The target is a Deinococcus protein of the alkyl hydroperoxide reductase/thiol-specific antioxidant/Mal allergen family.

Target sequence: MLSTLVALTALQVAPPLRVRDDAGRARLVKPTTRPLLLSFWATWCPPCREELPRLAEAARGGRVQVLAVNYGESPAQVRAYLKRAGLGALPVAFAGPAELNAWPLPGLPASALVDTRGALKAVQYGPLGAAQLKRWLDALPR

Starting minibinder sequence: QEEIYPLGDGWKAYVYAEKRDDYYKYYFVFQKRGGPKKLVVVYSPKKEFFSKDSVIKVFEYYLKQ

Computed backbone of the complex, before any changes:
């Protein structure tokens, strides 16, 4: 019993996540052919803003797909911010409280790593530092 | 003010919030008696993120790391 429960918690399936595109069209975030790095953020959140360049670098690195899920802000506001920050290529989607109901966020920032089978491999509540992001990426299979 | 949550196996969570101009800053300090501390800081535009259930979930994820 106890051994089985420990093994199951190590292979937990990521909760469903619905997001919206710039036009407000909803989609379900699904496992990809690469691990998915999710970041939950807002422009008013200072440590969220500080980690965005590292997320963009990770996206360019090709080891993961990155999705920066913006909490509750308009696409126009977010896109203007990202353009000014030189981060216009950062993959972004939009979600509010209703979309995030299945993701138990205590606040922002929060990050999650989901593998290609949909298993939730890692979660960070609060800032995800460069060293911790590197450890997550280094632990990925080739 | 500060809230204290006994979490079992010698663990406690100390949780408090500071109001800033446009957001609340929440501090979660997880500590095992005689052992390590972990500080988690999160930001919320209002208290909708914070709940007792969130404290338990953050702690459970912390232990599973």

All structures and binding outcomes described here come from computation, and none has been measured.

The first variant carries the binder mutations Y23A, V40A and Y43K. Y23, in strand 3, rests against target W44. In strand 4, V40 meets target Y125, while Y43 covers target C45, P46 and P47 and forms a backbone hydrogen bond with target L108. In the prediction, these mutations appear to compromise binding. No reliable complex emerges, but losing two aromatic rings and shortening a valine plausibly removes too much nonpolar surface.

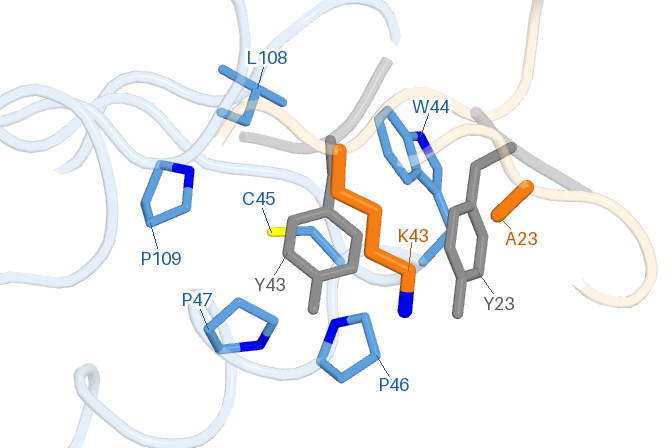
Y43K and Y23A are overlaid on the earlier pose near target W44, C45, P46 and P47, with old side chains gray, new ones orange and target residues blue. Each close-up shows one of several predicted models, with close polar atoms joined by dashes; the text follows the consensus of the predictions, so the two can differ.

The next variant combines Y43M with three mutations in the binder's helix, S54D, Y61F and K64S. The helix residues originally touch target P106, V123/Y125 and T9, respectively. Predicted affinity is roughly maintained, and the starting design is kept. Methionine and phenylalanine may preserve enough hydrophobic character to replace the tyrosines, although the variant's placement is too uncertain to confirm this.

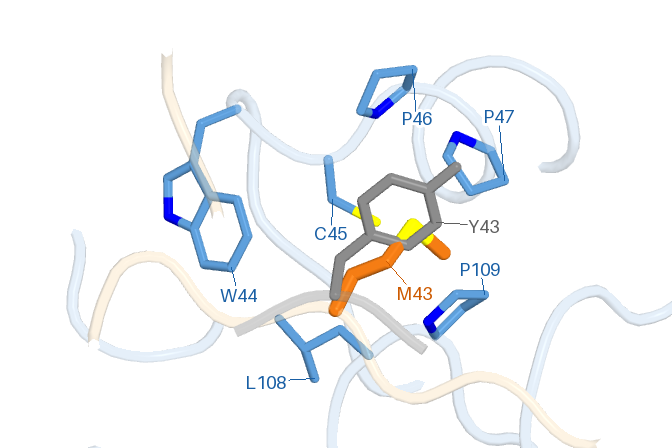
Y43M is overlaid on the earlier pose beside target C45, P46, P47 and L108.

V42R, S54A and K64E alter the residues facing target P106/G107, P106 and T9, respectively. For this variant, predicted binding deteriorates. Its position on the target is unresolved. Arginine is a reasonable suspect, since a proline and a glycine offer no opposite charge to compensate for burying it.

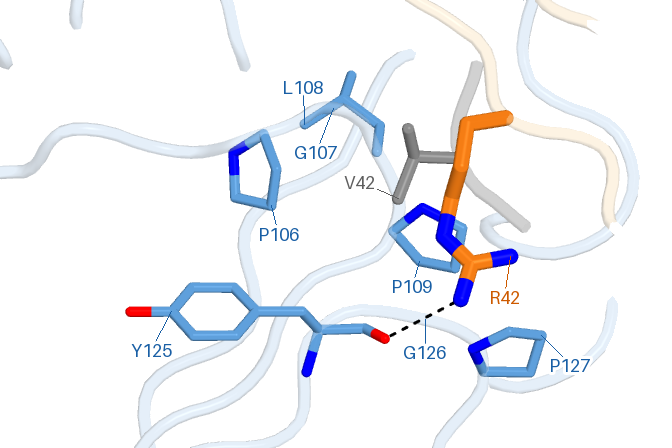
V42R is shown near target P106, G107 and Y125.

In the combination V40T, E48M, Y61L and Q65N, two mutations affect contacts: V40 touches target Y125, and Y61 touches target V123 and Y125. The two loop residues have no lasting partner. Of the starting design and this variant, the better predicted binder is the starting design. A poorer fit around target Y125 is possible, but no dependable structure supports that inference.

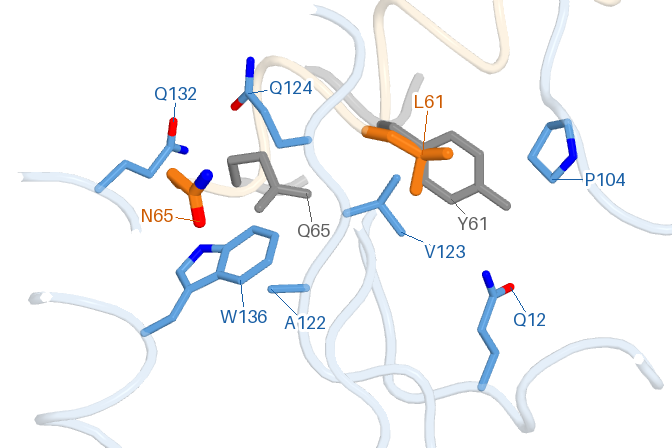
Y61L and Q65N are shown near target V123 and Q124.

V42L adds one carbon to the strand 4 side chain lying against target P106 and G107. The mutation is favorable for predicted binding, and this variant becomes the best design so far. Leucine keeps both contacts and reaches target Y125, while binder Y43 gains side-chain packing with target L108. Since nothing else is mutated, the gain belongs to leucine, which probably fills this nonpolar space more fully in the present background.

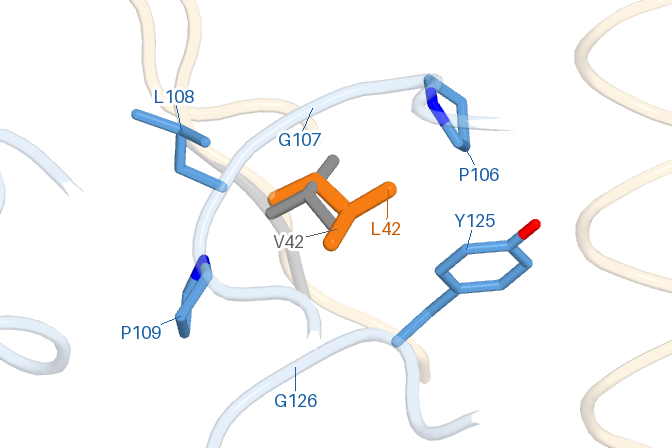
V42L is shown among target P106, G107, L108 and Y125.

P45G, K57Y and V58T are made in the L42 design. There, loop residue P45 touches target W44 and Y71, K57 lies along target P104, and V58 sits against target P106 and Y125. The mutations appear to compromise modelled binding severely, leaving no credible bound arrangement. Glycine may loosen the loop, and threonine puts a hydroxyl into a nonpolar contact, so either could contribute.

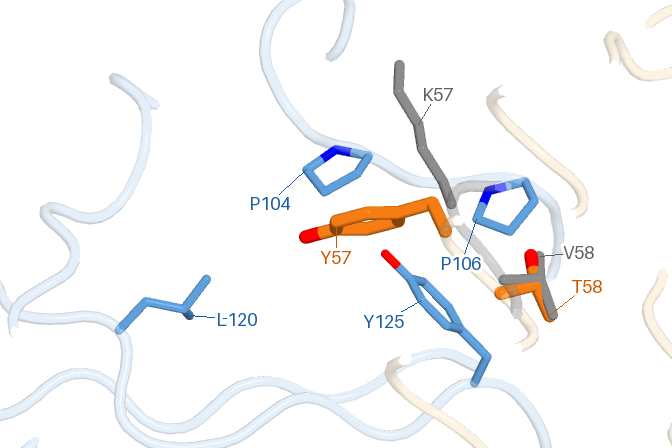
K57Y and V58T are shown near target P104, P106 and Y125.

Y23W and Y43W enlarge the rings facing target W44 and the stretch from W44 to P47, while F50K replaces a loop residue touching target P106. Predicted affinity decreases sharply. The complex cannot be placed with confidence, so crowding by the tryptophans and the loss of a hydrophobic contact both remain possible causes.

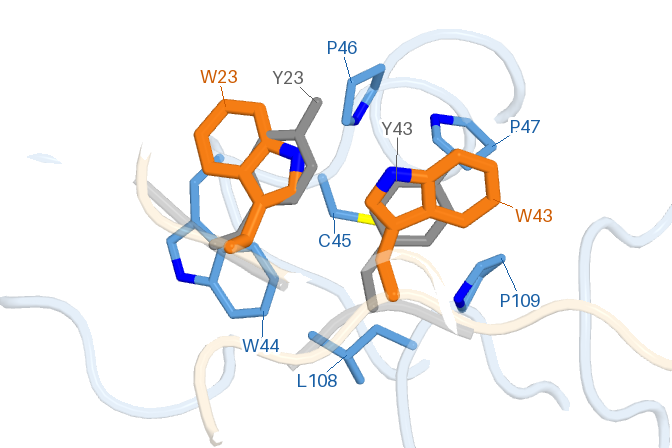
Y43W and Y23W are shown beside target W44, C45, P46 and P47.

P45E, F50Y and Y61K change the residues contacting target W44/Y71, P106 and L11/Y125, respectively. For this variant, computed binding deteriorates greatly, and the structure is uncertain. All three mutations add charge or polarity against largely nonpolar partners, which may make burial more costly.

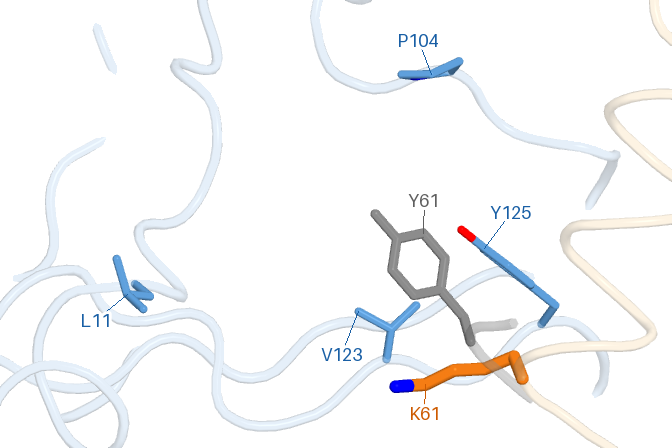
Y61K is shown near target L11, V123 and Y125.

The next variant contains D9H, V40E, P45R and F50P. D9 has no stable target contact, V40 now only grazes target Y125, and P45 and F50 meet target W44/Y71 and P106, respectively. Of the best design so far and this variant, the better predicted binder is the variant, so all four mutations are carried forward. E40 lightly touches target Q124 and Y125, R45 keeps W44 but gives up Y71, and P50 keeps P106. H9 makes no contact, and binder Y43 loses its packing with target L108. These contacts do not readily explain the gain, although arginine lying against tryptophan could offer a cation–π interaction.

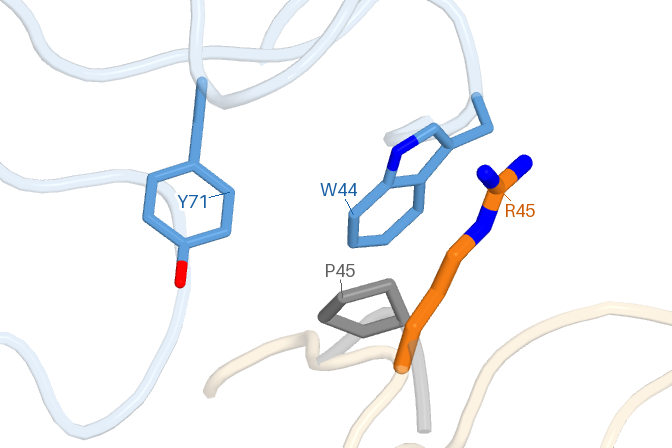
P45R is shown beside target W44 and Y71.

Y23L, L42Q, Y43I and Y61V replace residues that contact target W44/P46, P106/G107/Y125, W44 through P47, and V123/Y125, respectively. The combination is unfavorable for predicted binding, and the binder adopts a different pose. L23 now meets target W44, Y71 and L108, and I43 keeps the backbone hydrogen bond, but neither touches target P46. Q42 and V61 lose steady contact altogether. The backbone bond alone apparently cannot hold the original arrangement once this much side-chain packing changes.

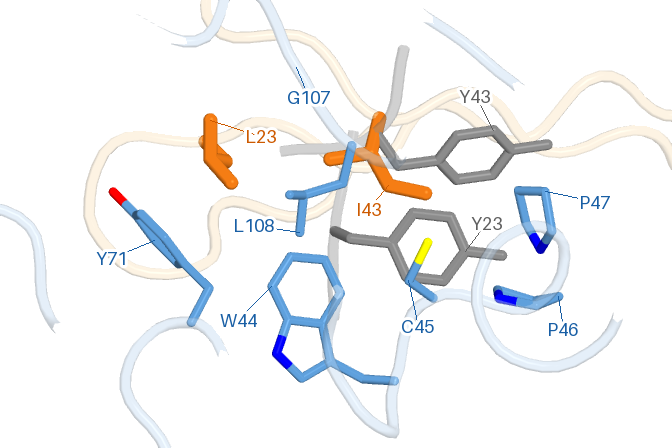
Y43I and Y23L are shown near target W44, P46, Y71 and L108.

R45K, K57R and K64M alter the residues touching target W44, P104 and L8, respectively. In the prediction, they appear to be neutral, and they are not adopted. Each new side chain keeps its predecessor's partner. Binder E40 also settles against target Y125, and binder Q65 forms a hydrogen bond to the backbone of target V123. Long, flexible side chains seem fairly interchangeable here, and additional contacts need not mean a better design.

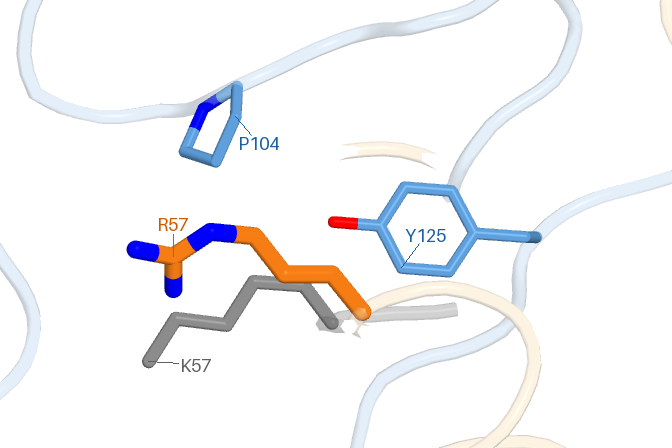
K57R is shown beside target P104 and Y125.

D21P and Y26H change binder residues with no persistent target contact, while the accompanying Y61M replaces the ring against target V123 and Y125. Predicted affinity increases, making this the best design so far. M61 lies against target Q124 and Y125, and P21 and H26 stay out of the interface. Binder P50 loses target P106, and binder K57 loses target P104. Flexible methionine may fit the target strand better, but the other mutations could equally act through the binder's own fold.

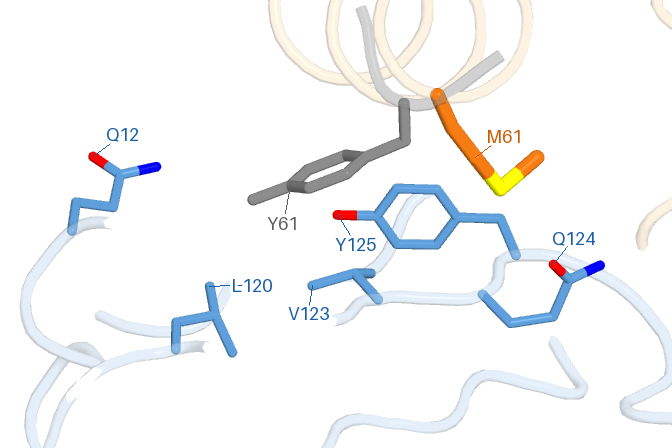
Y61M is shown near target V123, Q124 and Y125.

L42V, K57R and Y62V come next. L42 touches target P106, G107 and Y125, K57 now touches target Y125, and Y62 has no steady partner. For this variant, predicted binding improves, and it becomes the best design so far. V42 gives up target Y125, R57 spans target P104 and Y125, and V62 makes no contact. Arginine's reach may help, although K57R also belongs to the earlier neutral variant. Leucine's advantage at position 42 may depend on its surroundings, or its loss may simply be outweighed here.

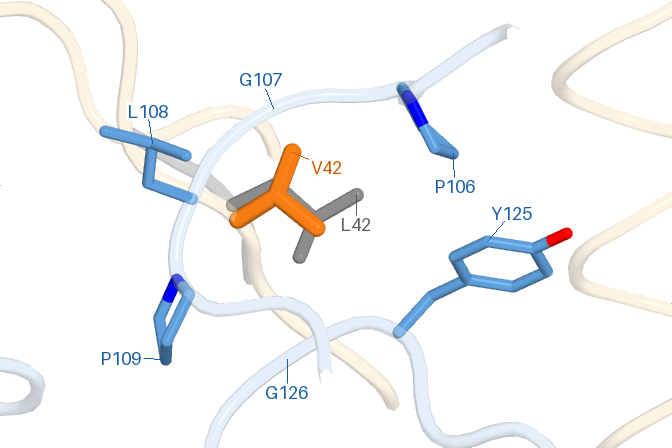
L42V is shown among target P106, G107 and Y125.

V55L, I56T, E60Y and K64L all alter helix residues that have no regular contact with the target in this design. Of the best design so far and this variant, the former is the better predicted binder by a wide margin. The pose shifts, and only Y60 among the new residues brushes the target, at Q12. Binder F28 gains target P106, V42 gains target Y125, and R57 bonds to the backbone of target A102. However, binder V42 and S54 lose target P106, and Y43 loses target C45. Residues outside the interface may therefore matter by positioning those within it.

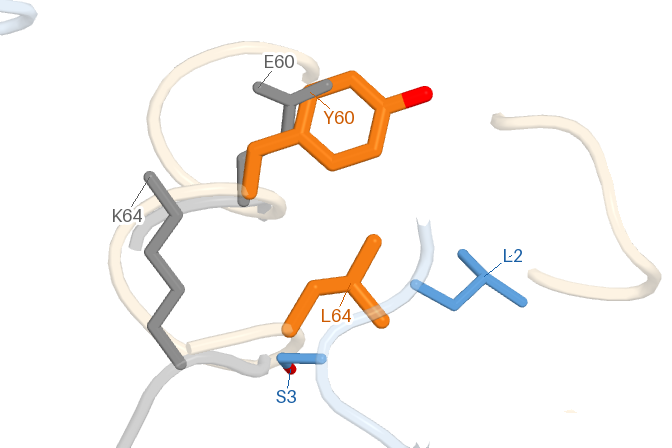
K64L and E60Y are shown near target L2 and S3, with the earlier binder overlaid on the new pose.

In the variant V41N, R45N, S54T and Q65H, the original residues respectively skim target G126/P127, touch W44, touch P106 and form a hydrogen bond with Q124. This set is strongly unfavorable for predicted binding. N41, N45 and T54 keep their partners, while H65 moves to target L120 and V123, bonding to the L120 backbone. The gains at binder F28, V42 and R57 recur, but Y43 again loses target C45, R57 loses target Y125, and M61 loses target Q124. The new contacts seem a poor exchange for those lost.

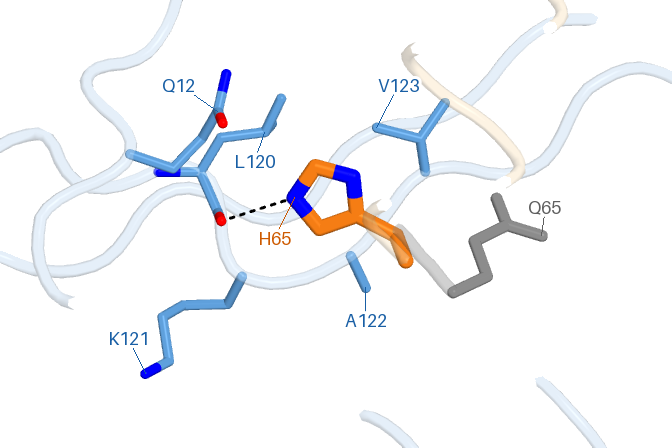
Q65H is shown near target L120 and V123, with the earlier binder overlaid on the new pose.

V42Y, Y43R, R57M and M61I change the residues against target P106/G107, W44 through P47, P104/Y125 and Q124/Y125, respectively. They appear to compromise computed binding heavily, and no trustworthy complex results. Tyrosine may be too bulky at position 42, and arginine, like lysine before it, brings charge to the largely nonpolar site of position 43.

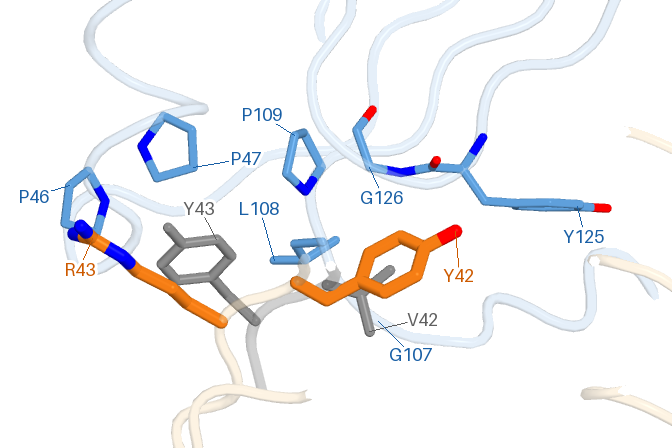
Y43R and V42Y are overlaid on the earlier pose near target P46, P47, G107 and L108.

Y23H, F28W, V41L and V42T all fall in the binder's sheet. Y23 contacts target W44/P46 and V42 contacts target P106/G107, while F28 and V41 lightly touch target P106 and G126/P127, respectively. Predicted affinity decreases steeply. With the binding mode unresolved, added polarity at 23 and 42 cannot be separated from added bulk at 28 and 41.

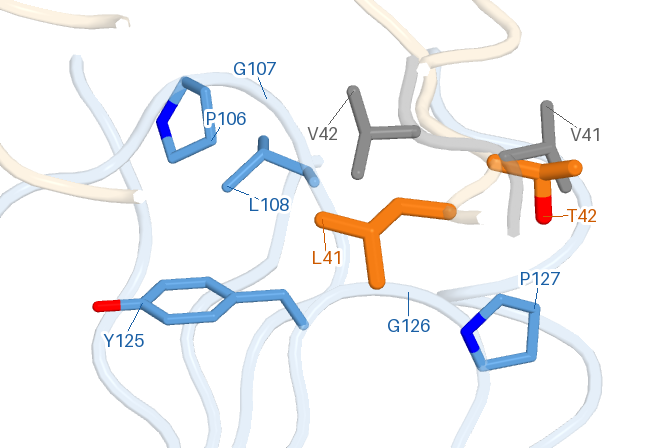
V42T and V41L are shown near target P106, G107, G126 and P127.

F28S, R45I, S54F and R57A replace residues that respectively graze target P106, touch W44, touch P106 and span P104/Y125. For this variant, predicted binding deteriorates greatly, with no convincing placement. Phenylalanine may crowd the space that serine occupies, while alanine cannot match arginine's reach.

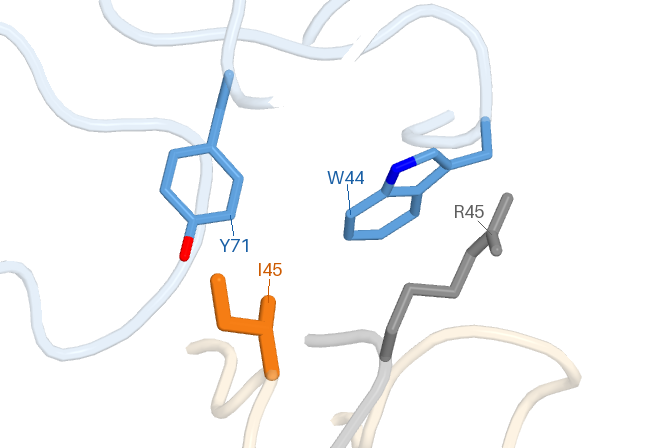
R45I is overlaid on the earlier pose beside target W44 and Y71.

The best design overall is the L42V, K57R and Y62V variant. It has a confidently modelled interface and is predicted to bind far better than the starting design, from which it differs by D9H, D21P, Y26H, V40E, P45R, F50P, K57R, Y61M and Y62V.

Final sequence: QEEIYPLGHGWKAYVYAEKRPDYYKHYFVFQKRGGPKKLEVVYSRKKEFPSKDSVIRVFEMVLKQ

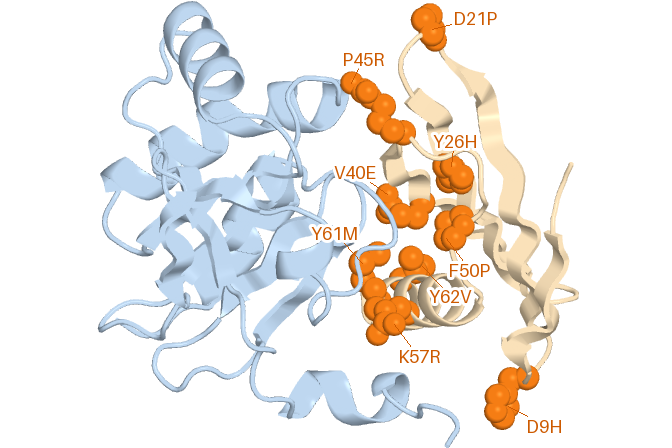
The whole final complex is shown with the target pale blue, the binder pale orange and the side chains that differ from the start as orange spheres.

The predictions favor a binder that covers two largely nonpolar patches on this target. At the first, target W44 through P47, they favor tyrosines at binder positions 23 and 43, with the backbone of 43 bonded to target L108. A long, positively charged residue at 45, arginine or perhaps lysine, lies against target W44.

At the second patch, target P104, P106, G107 and Y125, they favor valine or leucine at binder position 42, a small serine at 54, arginine or lysine at 57, valine at 58 and methionine at 61. At its edge, binder E40 and Q65 supply hydrogen bonds to target Q124.

The predictions disfavor variants with positive charge at binder position 43, polar or bulky residues at 42, or lysine or short branched residues at 61, and they caution against helix changes that shift the pose. Only V42L is tested alone, so the other preferences remain inferences from mutations made together.